The target is a DUF503 domain-containing protein from Syntrophomonadaceae, and the sequence shown may be just one domain of it. Its binding site spans a helix, neighbouring strands and loops, and the binder is a nanobody (VHH) of 118 residues. Nothing here is measured: structures and outcomes alike are computed.

Target sequence: MVVIYGKVELHLPYSQSLKEKRQVVKSISDRVRKRFNISIAEVAGHNLWQASTLGFSAVAKSYAETERFVQALKETLDLHDEEAHVIDFEYDYVGPQP

Starting nanobody: EVQLVESGGGLVQPGGSLRLSCAASGYTGSLYFMGWYRQAPGKGREFVAAIREDGGAYYADSVKGRFTISRDNSKNTVYLQMNSLRAEDTAVYYCAAGARGRAFFDYWGQGTQVTVSS

Structure prediction before any mutation:
Amino acid sequence: MVVIYGKVELHLPYSQSLKEKRQVVKSISDRVRKRFNISIAEVAGHNLWQASTLGFSAVAKSYAETERFVQALKETLDLHDEEAHVIDFEYDYVGPQP
Amino acid sequence: EVQLVESGGGLVQPGGSLRLSCAASGYTGSLYFMGWYRQAPGKGREFVAAIREDGGAYYADSVKGRFTISRDNSKNTVYLQMNSLRAEDTAVYYCAAGARGRAFFDYWGQGTQVTVSS
Repeated sequence: MVVIYGKVELHLPYSQSLKEKRQVVKSISDRVRKRFNISIAEVAGHNLWQASTLGFSAVAKSYAETERFVQALKETLDLHDEEAHVIDFEYDYVGPQP
Repeated sequence: EVQLVESGGGLVQPGGSLRLSCAASGYTGSLYFMGWYRQAPGKGREFVAAIREDGGAYYADSVKGRFTISRDNSKNTVYLQMNSLRAEDTAVYYCAAGARGRAFFDYWGQGTQVTVSS
């Protein structure tokens, strides 16, 4: 059992309101949750029009499964590349190691 | 093969200025995003600034008002003008770039040293 957790720092260059920012964040979050059983939420930047930090975690049965999750998250972010840019993407693992 | 080559690093006194350049070669397409990161000894990599193909720029809070990013799309070259330099700006500065269709910086340079010291 491996738990992956991390954060994604986003810049949203075209957002001109909290509503617009939150709509983009919701779209990304909803799409990721549709593909994986994941906890994902905005953890910083709640009052910023053009910035957001998303925190995430998921339980996986192997490191290979965590890599598929990371790839899927990156693919989802790529679908929104004109709305949001990844400034930083960090993750780590906890739980019994191989 | 895509290559990013930084230049313009060096030693400078506090309050001084440097201009970094980064030229991309070997890429057949639009580098949608170009930017700069830095890494000081014993610290993690830190975002500095980035600029889109259309000229839209954004900065880390720690450098706003002191650093200016610009680019020349015809040369796939990004620049970082660094003014009012401080000791905490001492780091290896890395150029980064990303293609259209990617939310990430997939291409990275080797880095250029910037040292701010009396």

Numbering runs sequentially along each chain, without an antibody scheme. On the target, the site includes helical K74, L77, D78 and D81, strand residues H11, A51, H85, V86, I87 and F89, and loop residues P13, Y14 and A84. The starting nanobody meets the helix with CDR3, H85 with CDR1, and H11 and Y14 with CDR2, while its framework residues Y37 and F47 hold target I87. All mutations are in the nanobody, and each mutant is compared with the working design, meaning the best so far.

What happens with G101->D and R102->P together in CDR3? The backbone of G101 hydrogen-bonds to target D81, and R102 lies against target D78, forming a salt bridge.

Prediction: The mutant ranks far worse, and the model cannot place it reliably. Aspartate brings negative charge to an acidic patch, while proline removes the salt bridge and constrains the backbone. Either could be responsible.

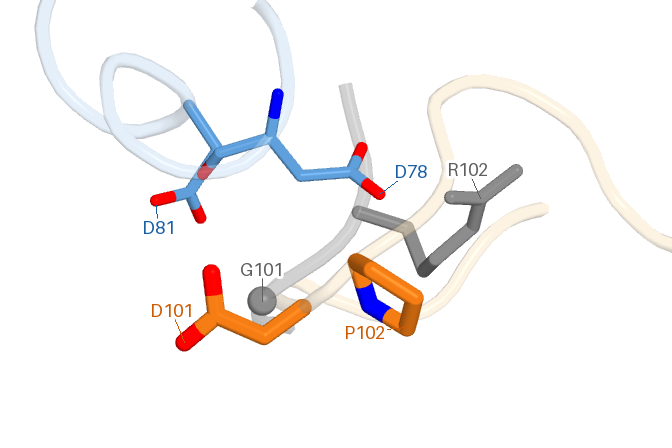
G101->D and R102->P near target D78 and D81, with the mutant laid onto the earlier pose; in close-ups, old side chains are gray, new ones orange and target residues blue. In every panel, a dashed line is a polar contact in that particular model; only those that persist from model to model count as bonds in the text.

What about R52->Y in CDR2 with A103->T in CDR3? R52 touches and hydrogen-bonds to target Y14. A103 sits against target L77 and D81, and its backbone hydrogen-bonds to target D78 and to the backbone of target V86.

Prediction: The ranking is about level, so the starting design stays. Y52 trades Y14 for target H11, P13 and H85, hydrogen-bonding to H11. T103 keeps the alanine's contacts and adds a hydrogen bond to D78, which the nanobody's F104 now touches too. Extra contacts need not mean a better design.

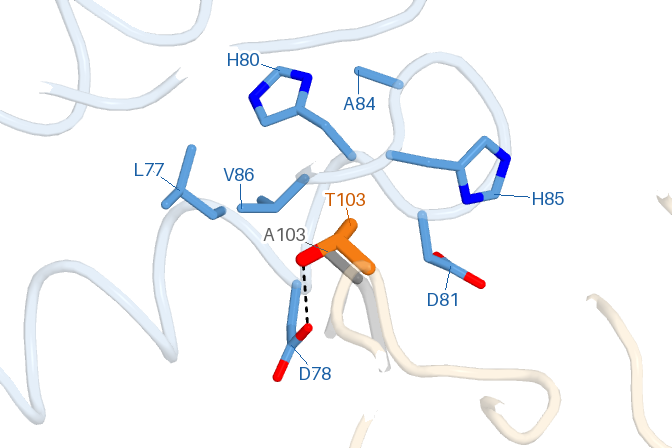
A103->T among target L77, D78, D81 and V86.

How does Y32->K fare? This CDR1 tyrosine rests against target H85.

Prediction: By the model, the mutant is far more likely to bind, and it becomes the working design. K32 forms a salt bridge with target D81 and hydrogen-bonds to its backbone. A long, positive side chain apparently gains more at the acidic helix than the ring gained at H85.

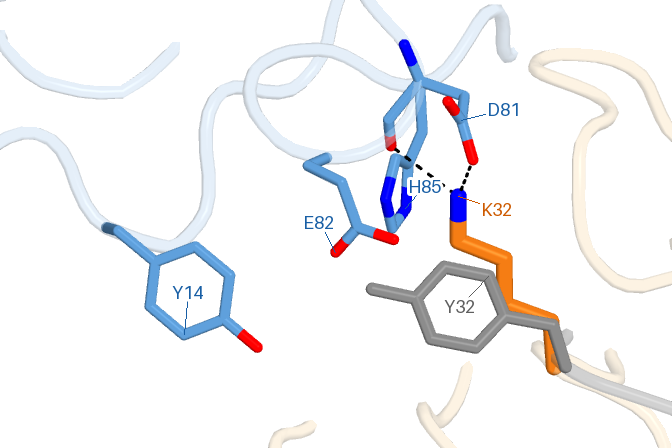
Y32->K with target D81, E82 and H85.

What does R102->N do? The CDR3 arginine leans on target D78 and pairs with its charge.

Prediction: This one ranks far worse. The pose shifts, with N102 hydrogen-bonding to target D78 and D81 and touching V86. The nanobody's R100 takes over the salt bridge to D78, and its Y37 and F47 reach target D88, but K32 loses D81 and F33 loses H85. The arginine probably helps fix the nanobody's position in a way that a short, neutral amide cannot.

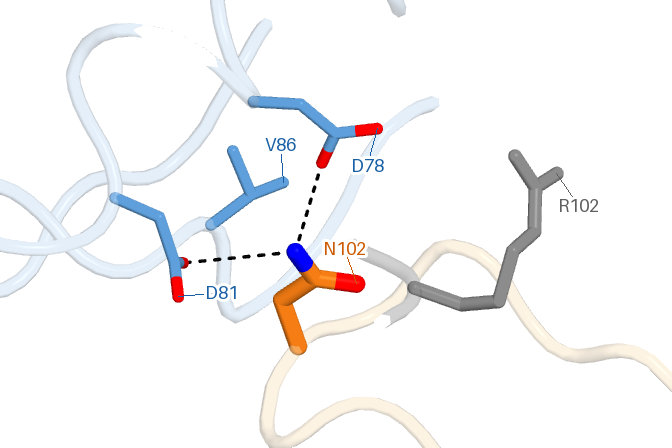
R102->N near target D78, D81 and V86, with the old binder laid onto the new pose.

How about K32->T with R102->K? The original residues form salt bridges with target D81 and D78, respectively.

Prediction: The pair is far less likely to bind, by the model, and no dependable pose emerges. Threonine cannot form a salt bridge, and lysine keeps arginine's charge but lacks its broad hydrogen-bonding tip. Since both change at once, this does not show whether lysine alone would serve at 102.

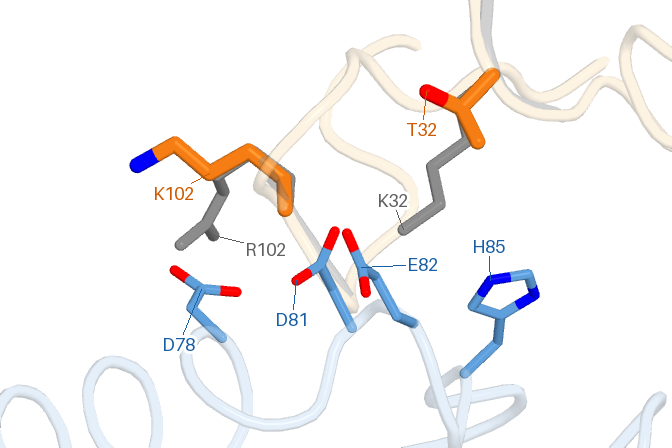
K32->T and R102->K near target D78, D81, E82 and H85.

What follows from R52->S with G101->D? In the working design, R52 contacts target P13 and Y14, hydrogen-bonding to the latter, while G101 only grazes target D78 and D81.

Prediction: The mutant ranks worse. S52 retains only P13, and D101 remains at the fringe of the two aspartates. New contacts from the nanobody's D54, Y58 and F104 to target Y14, A51 and D78, respectively, do not compensate. Charge repulsion at 101 and reduced packing at 52 are both plausible causes.

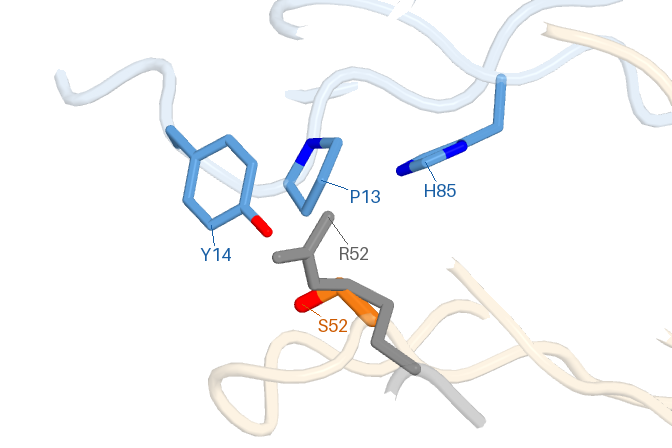
R52->S beside target P13, Y14 and H85.

What is the effect of R52->L with G56->S, both in CDR2? R52 lies along target P13 and Y14, with its hydrogen bond to Y14, and G56 has no consistent partner.

Prediction: These mutations rank better, and both enter the working design. L52 nestles against target P13 and H85, S56 brushes target Y14, and the nanobody's D54 now leans on Y14. Leucine may suit the proline and histidine rings, although the gain cannot be assigned to either mutation alone.

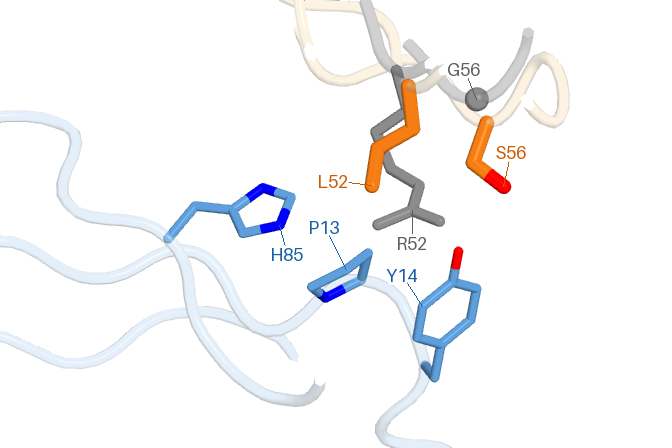
R52->L and G56->S with target P13, Y14 and H85.

Does L52->Y change the ranking? The leucine contacts target P13 and H85.

Prediction: There is no real difference, and leucine stays. Y52 keeps both partners and also reaches target H11, with a hydrogen bond. The position seems to have room for a ring without profiting from one.

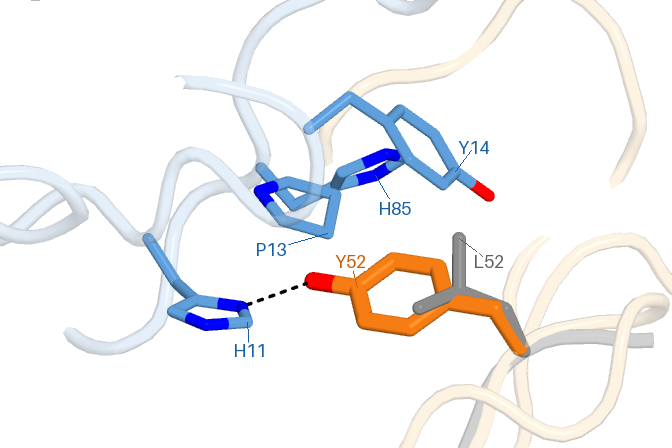
L52->Y among target H11, P13, Y14 and H85.

What comes of G98->M? This CDR3 glycine makes no lasting contact with the target.

Prediction: The model finds the mutant more likely to bind, so M98 joins the working design. The methionine settles against target H85, while the nanobody's D54 loses touch with target Y14. A flexible, nonpolar side chain probably fills space that glycine leaves empty.

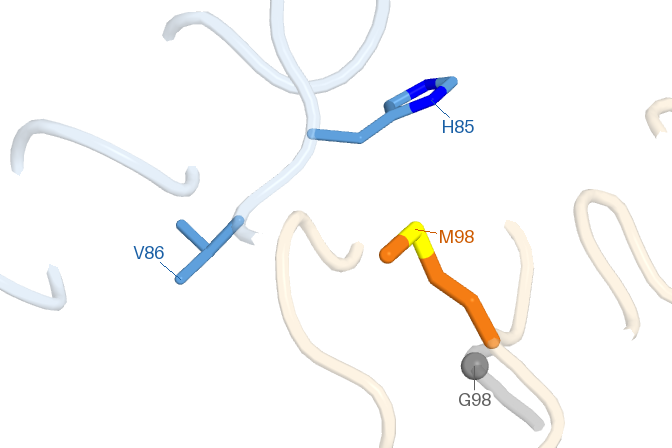
G98->M next to target H85 and V86.

How does F104->L compare? This CDR3 ring sits among target K74, L77, V86 and F89, where helix meets strand.

Prediction: Leucine ranks far worse and leaves the pose uncertain. It is still hydrophobic, but smaller and branched, and probably cannot fill this largely nonpolar hollow as a flat ring does.

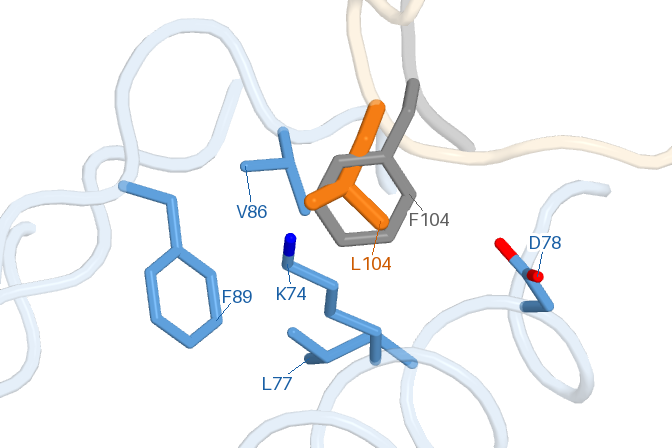
F104->L with target K74, L77, V86 and F89.

What about F33->M in CDR1? The phenylalanine touches target H11 and H85.

Prediction: The two rank about equally, and F33 is kept. M33 holds on to H85 but not H11, suggesting that nonpolar contact with H85 is enough here, with or without a ring.

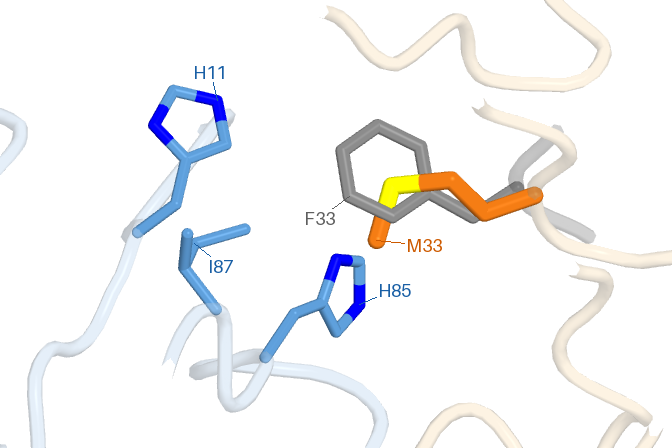
F33->M near target H11, H85 and I87.

What happens with A103->H? The CDR3 alanine lies against target L77 and D81, with backbone hydrogen bonds to target D78 and V86.

Prediction: Binding is far less likely, by the model, which settles on no clear pose. With the backbone this close to the target, there seems to be room for alanine or threonine but not for an imidazole ring.

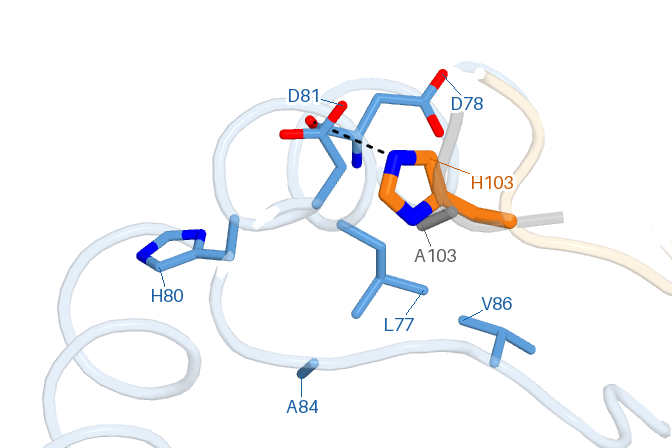
A103->H among target L77, D78, D81 and V86.

How does Y58->N fare? This CDR2 tyrosine lies across target H11 and I87.

Prediction: It ranks far worse, with no trustworthy placement on the target. A short, polar asparagine probably cannot cover the strand surface that the tyrosine spans.

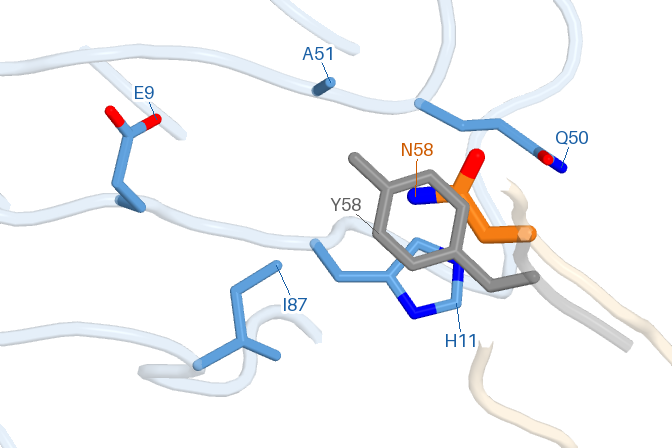
Y58->N near target H11, A51 and I87.

What does F104->M do? The phenylalanine is surrounded by target K74, L77, V86 and F89.

Prediction: The methionine mutant falls far below the working design in rank. M104 still touches K74, L77 and V86 but misses F89. Taken with the leucine result, this suggests that the hollow needs the size and shape of an aromatic ring, and that hydrophobicity alone is insufficient.

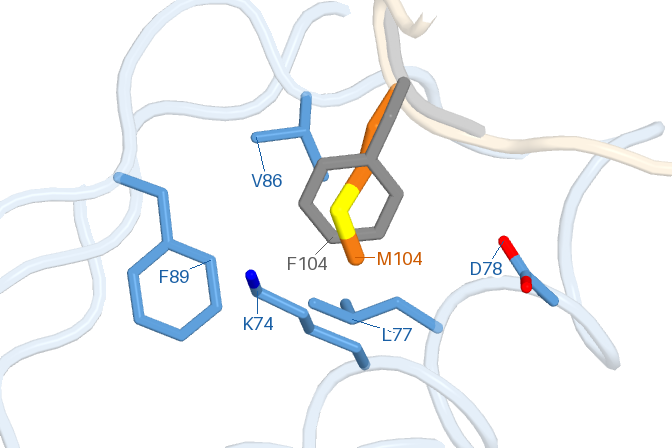
F104->M with target K74, L77, V86 and F89.

What is the effect of F105->Y in CDR3? The phenylalanine only skims target V86 and I87.

Prediction: By the model, this mutant is far less likely to bind. Y105 skims the same residues, so the contacts do not explain the drop. The added hydroxyl might disturb how the loop sits on the nanobody itself, but that is conjecture.

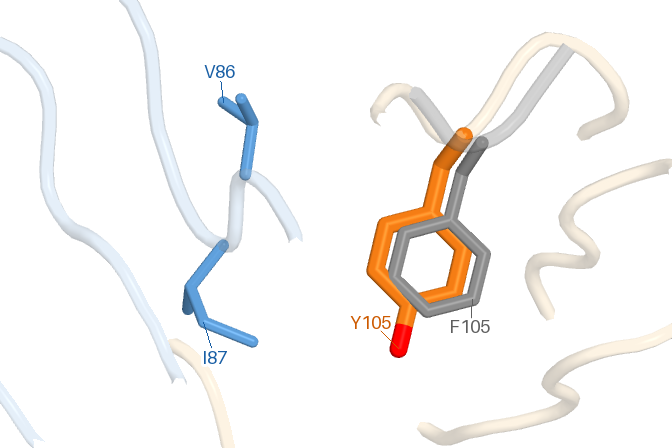
F105->Y beside target V86 and I87.

What follows from L52->Y with Y58->F? In the working design, L52 touches target P13, and Y58 covers target H11 and I87.

Prediction: The combination ranks worse. Y52 contacts target H11, P13 and H85 and hydrogen-bonds to both histidines, F58 keeps the tyrosine's partners, and the nanobody's K32 now touches H85. These contacts give no obvious reason for the decline. Since L52->Y alone is neutral in the design without M98, the missing hydroxyl at 58 is a suspect, though it is not tested separately.

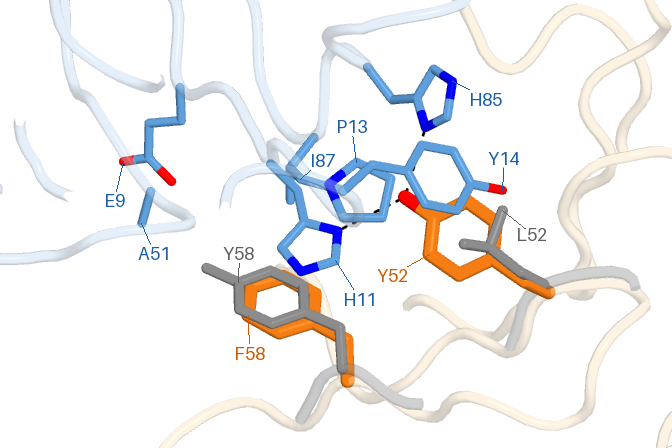
L52->Y and Y58->F with target H11, P13, H85 and I87.

The best design overall carries Y32->K, R52->L, G56->S and G98->M. It ranks far better than the start, and its interface is predicted with confidence.

Final nanobody: EVQLVESGGGLVQPGGSLRLSCAASGYTGSLKFMGWYRQAPGKGREFVAAILEDGSAYYADSVKGRFTISRDNSKNTVYLQMNSLRAEDTAVYYCAAMARGRAFFDYWGQGTQVTVSS

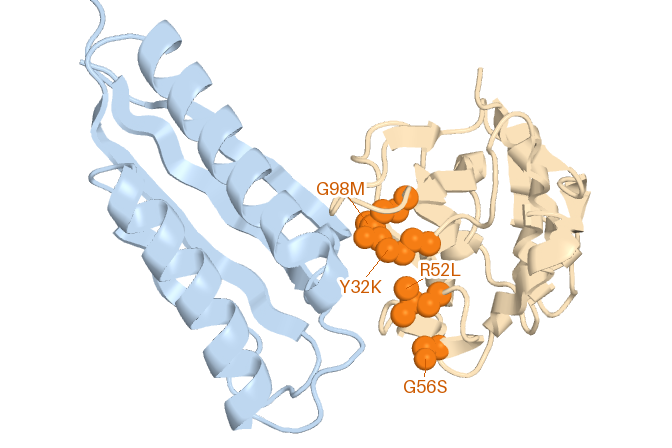
The whole final complex, with the target pale blue, the binder pale orange and side chains that differ from the start as orange spheres.

For this target, the predictions favor positive charge facing its acidic helix, with nanobody K32 paired to target D81 and R102 to target D78. Between them they favor keeping G101, whose backbone bonds to D81. Position 103 needs a small side chain, letting its backbone bond to target V86, and 104 needs phenylalanine in the hollow formed by target K74, L77, V86 and F89.

Along the strands, the predictions favor tyrosine at 58 over target H11 and I87, and nonpolar cover for target H85 from M98 and from phenylalanine or methionine at 33. Framework Y37 and F47 also hold target I87, though neither is varied. Position 52, beside target P13, is more forgiving, with leucine favored in company with S56 and tyrosine about equal when changed alone.

The predictions argue against giving up either salt bridge, adding a bulky ring at 103, or putting leucine or methionine at 104, asparagine at 58 or tyrosine at 105. Aspartate at 101 and phenylalanine at 58 also look best avoided, although each appears only alongside another mutation.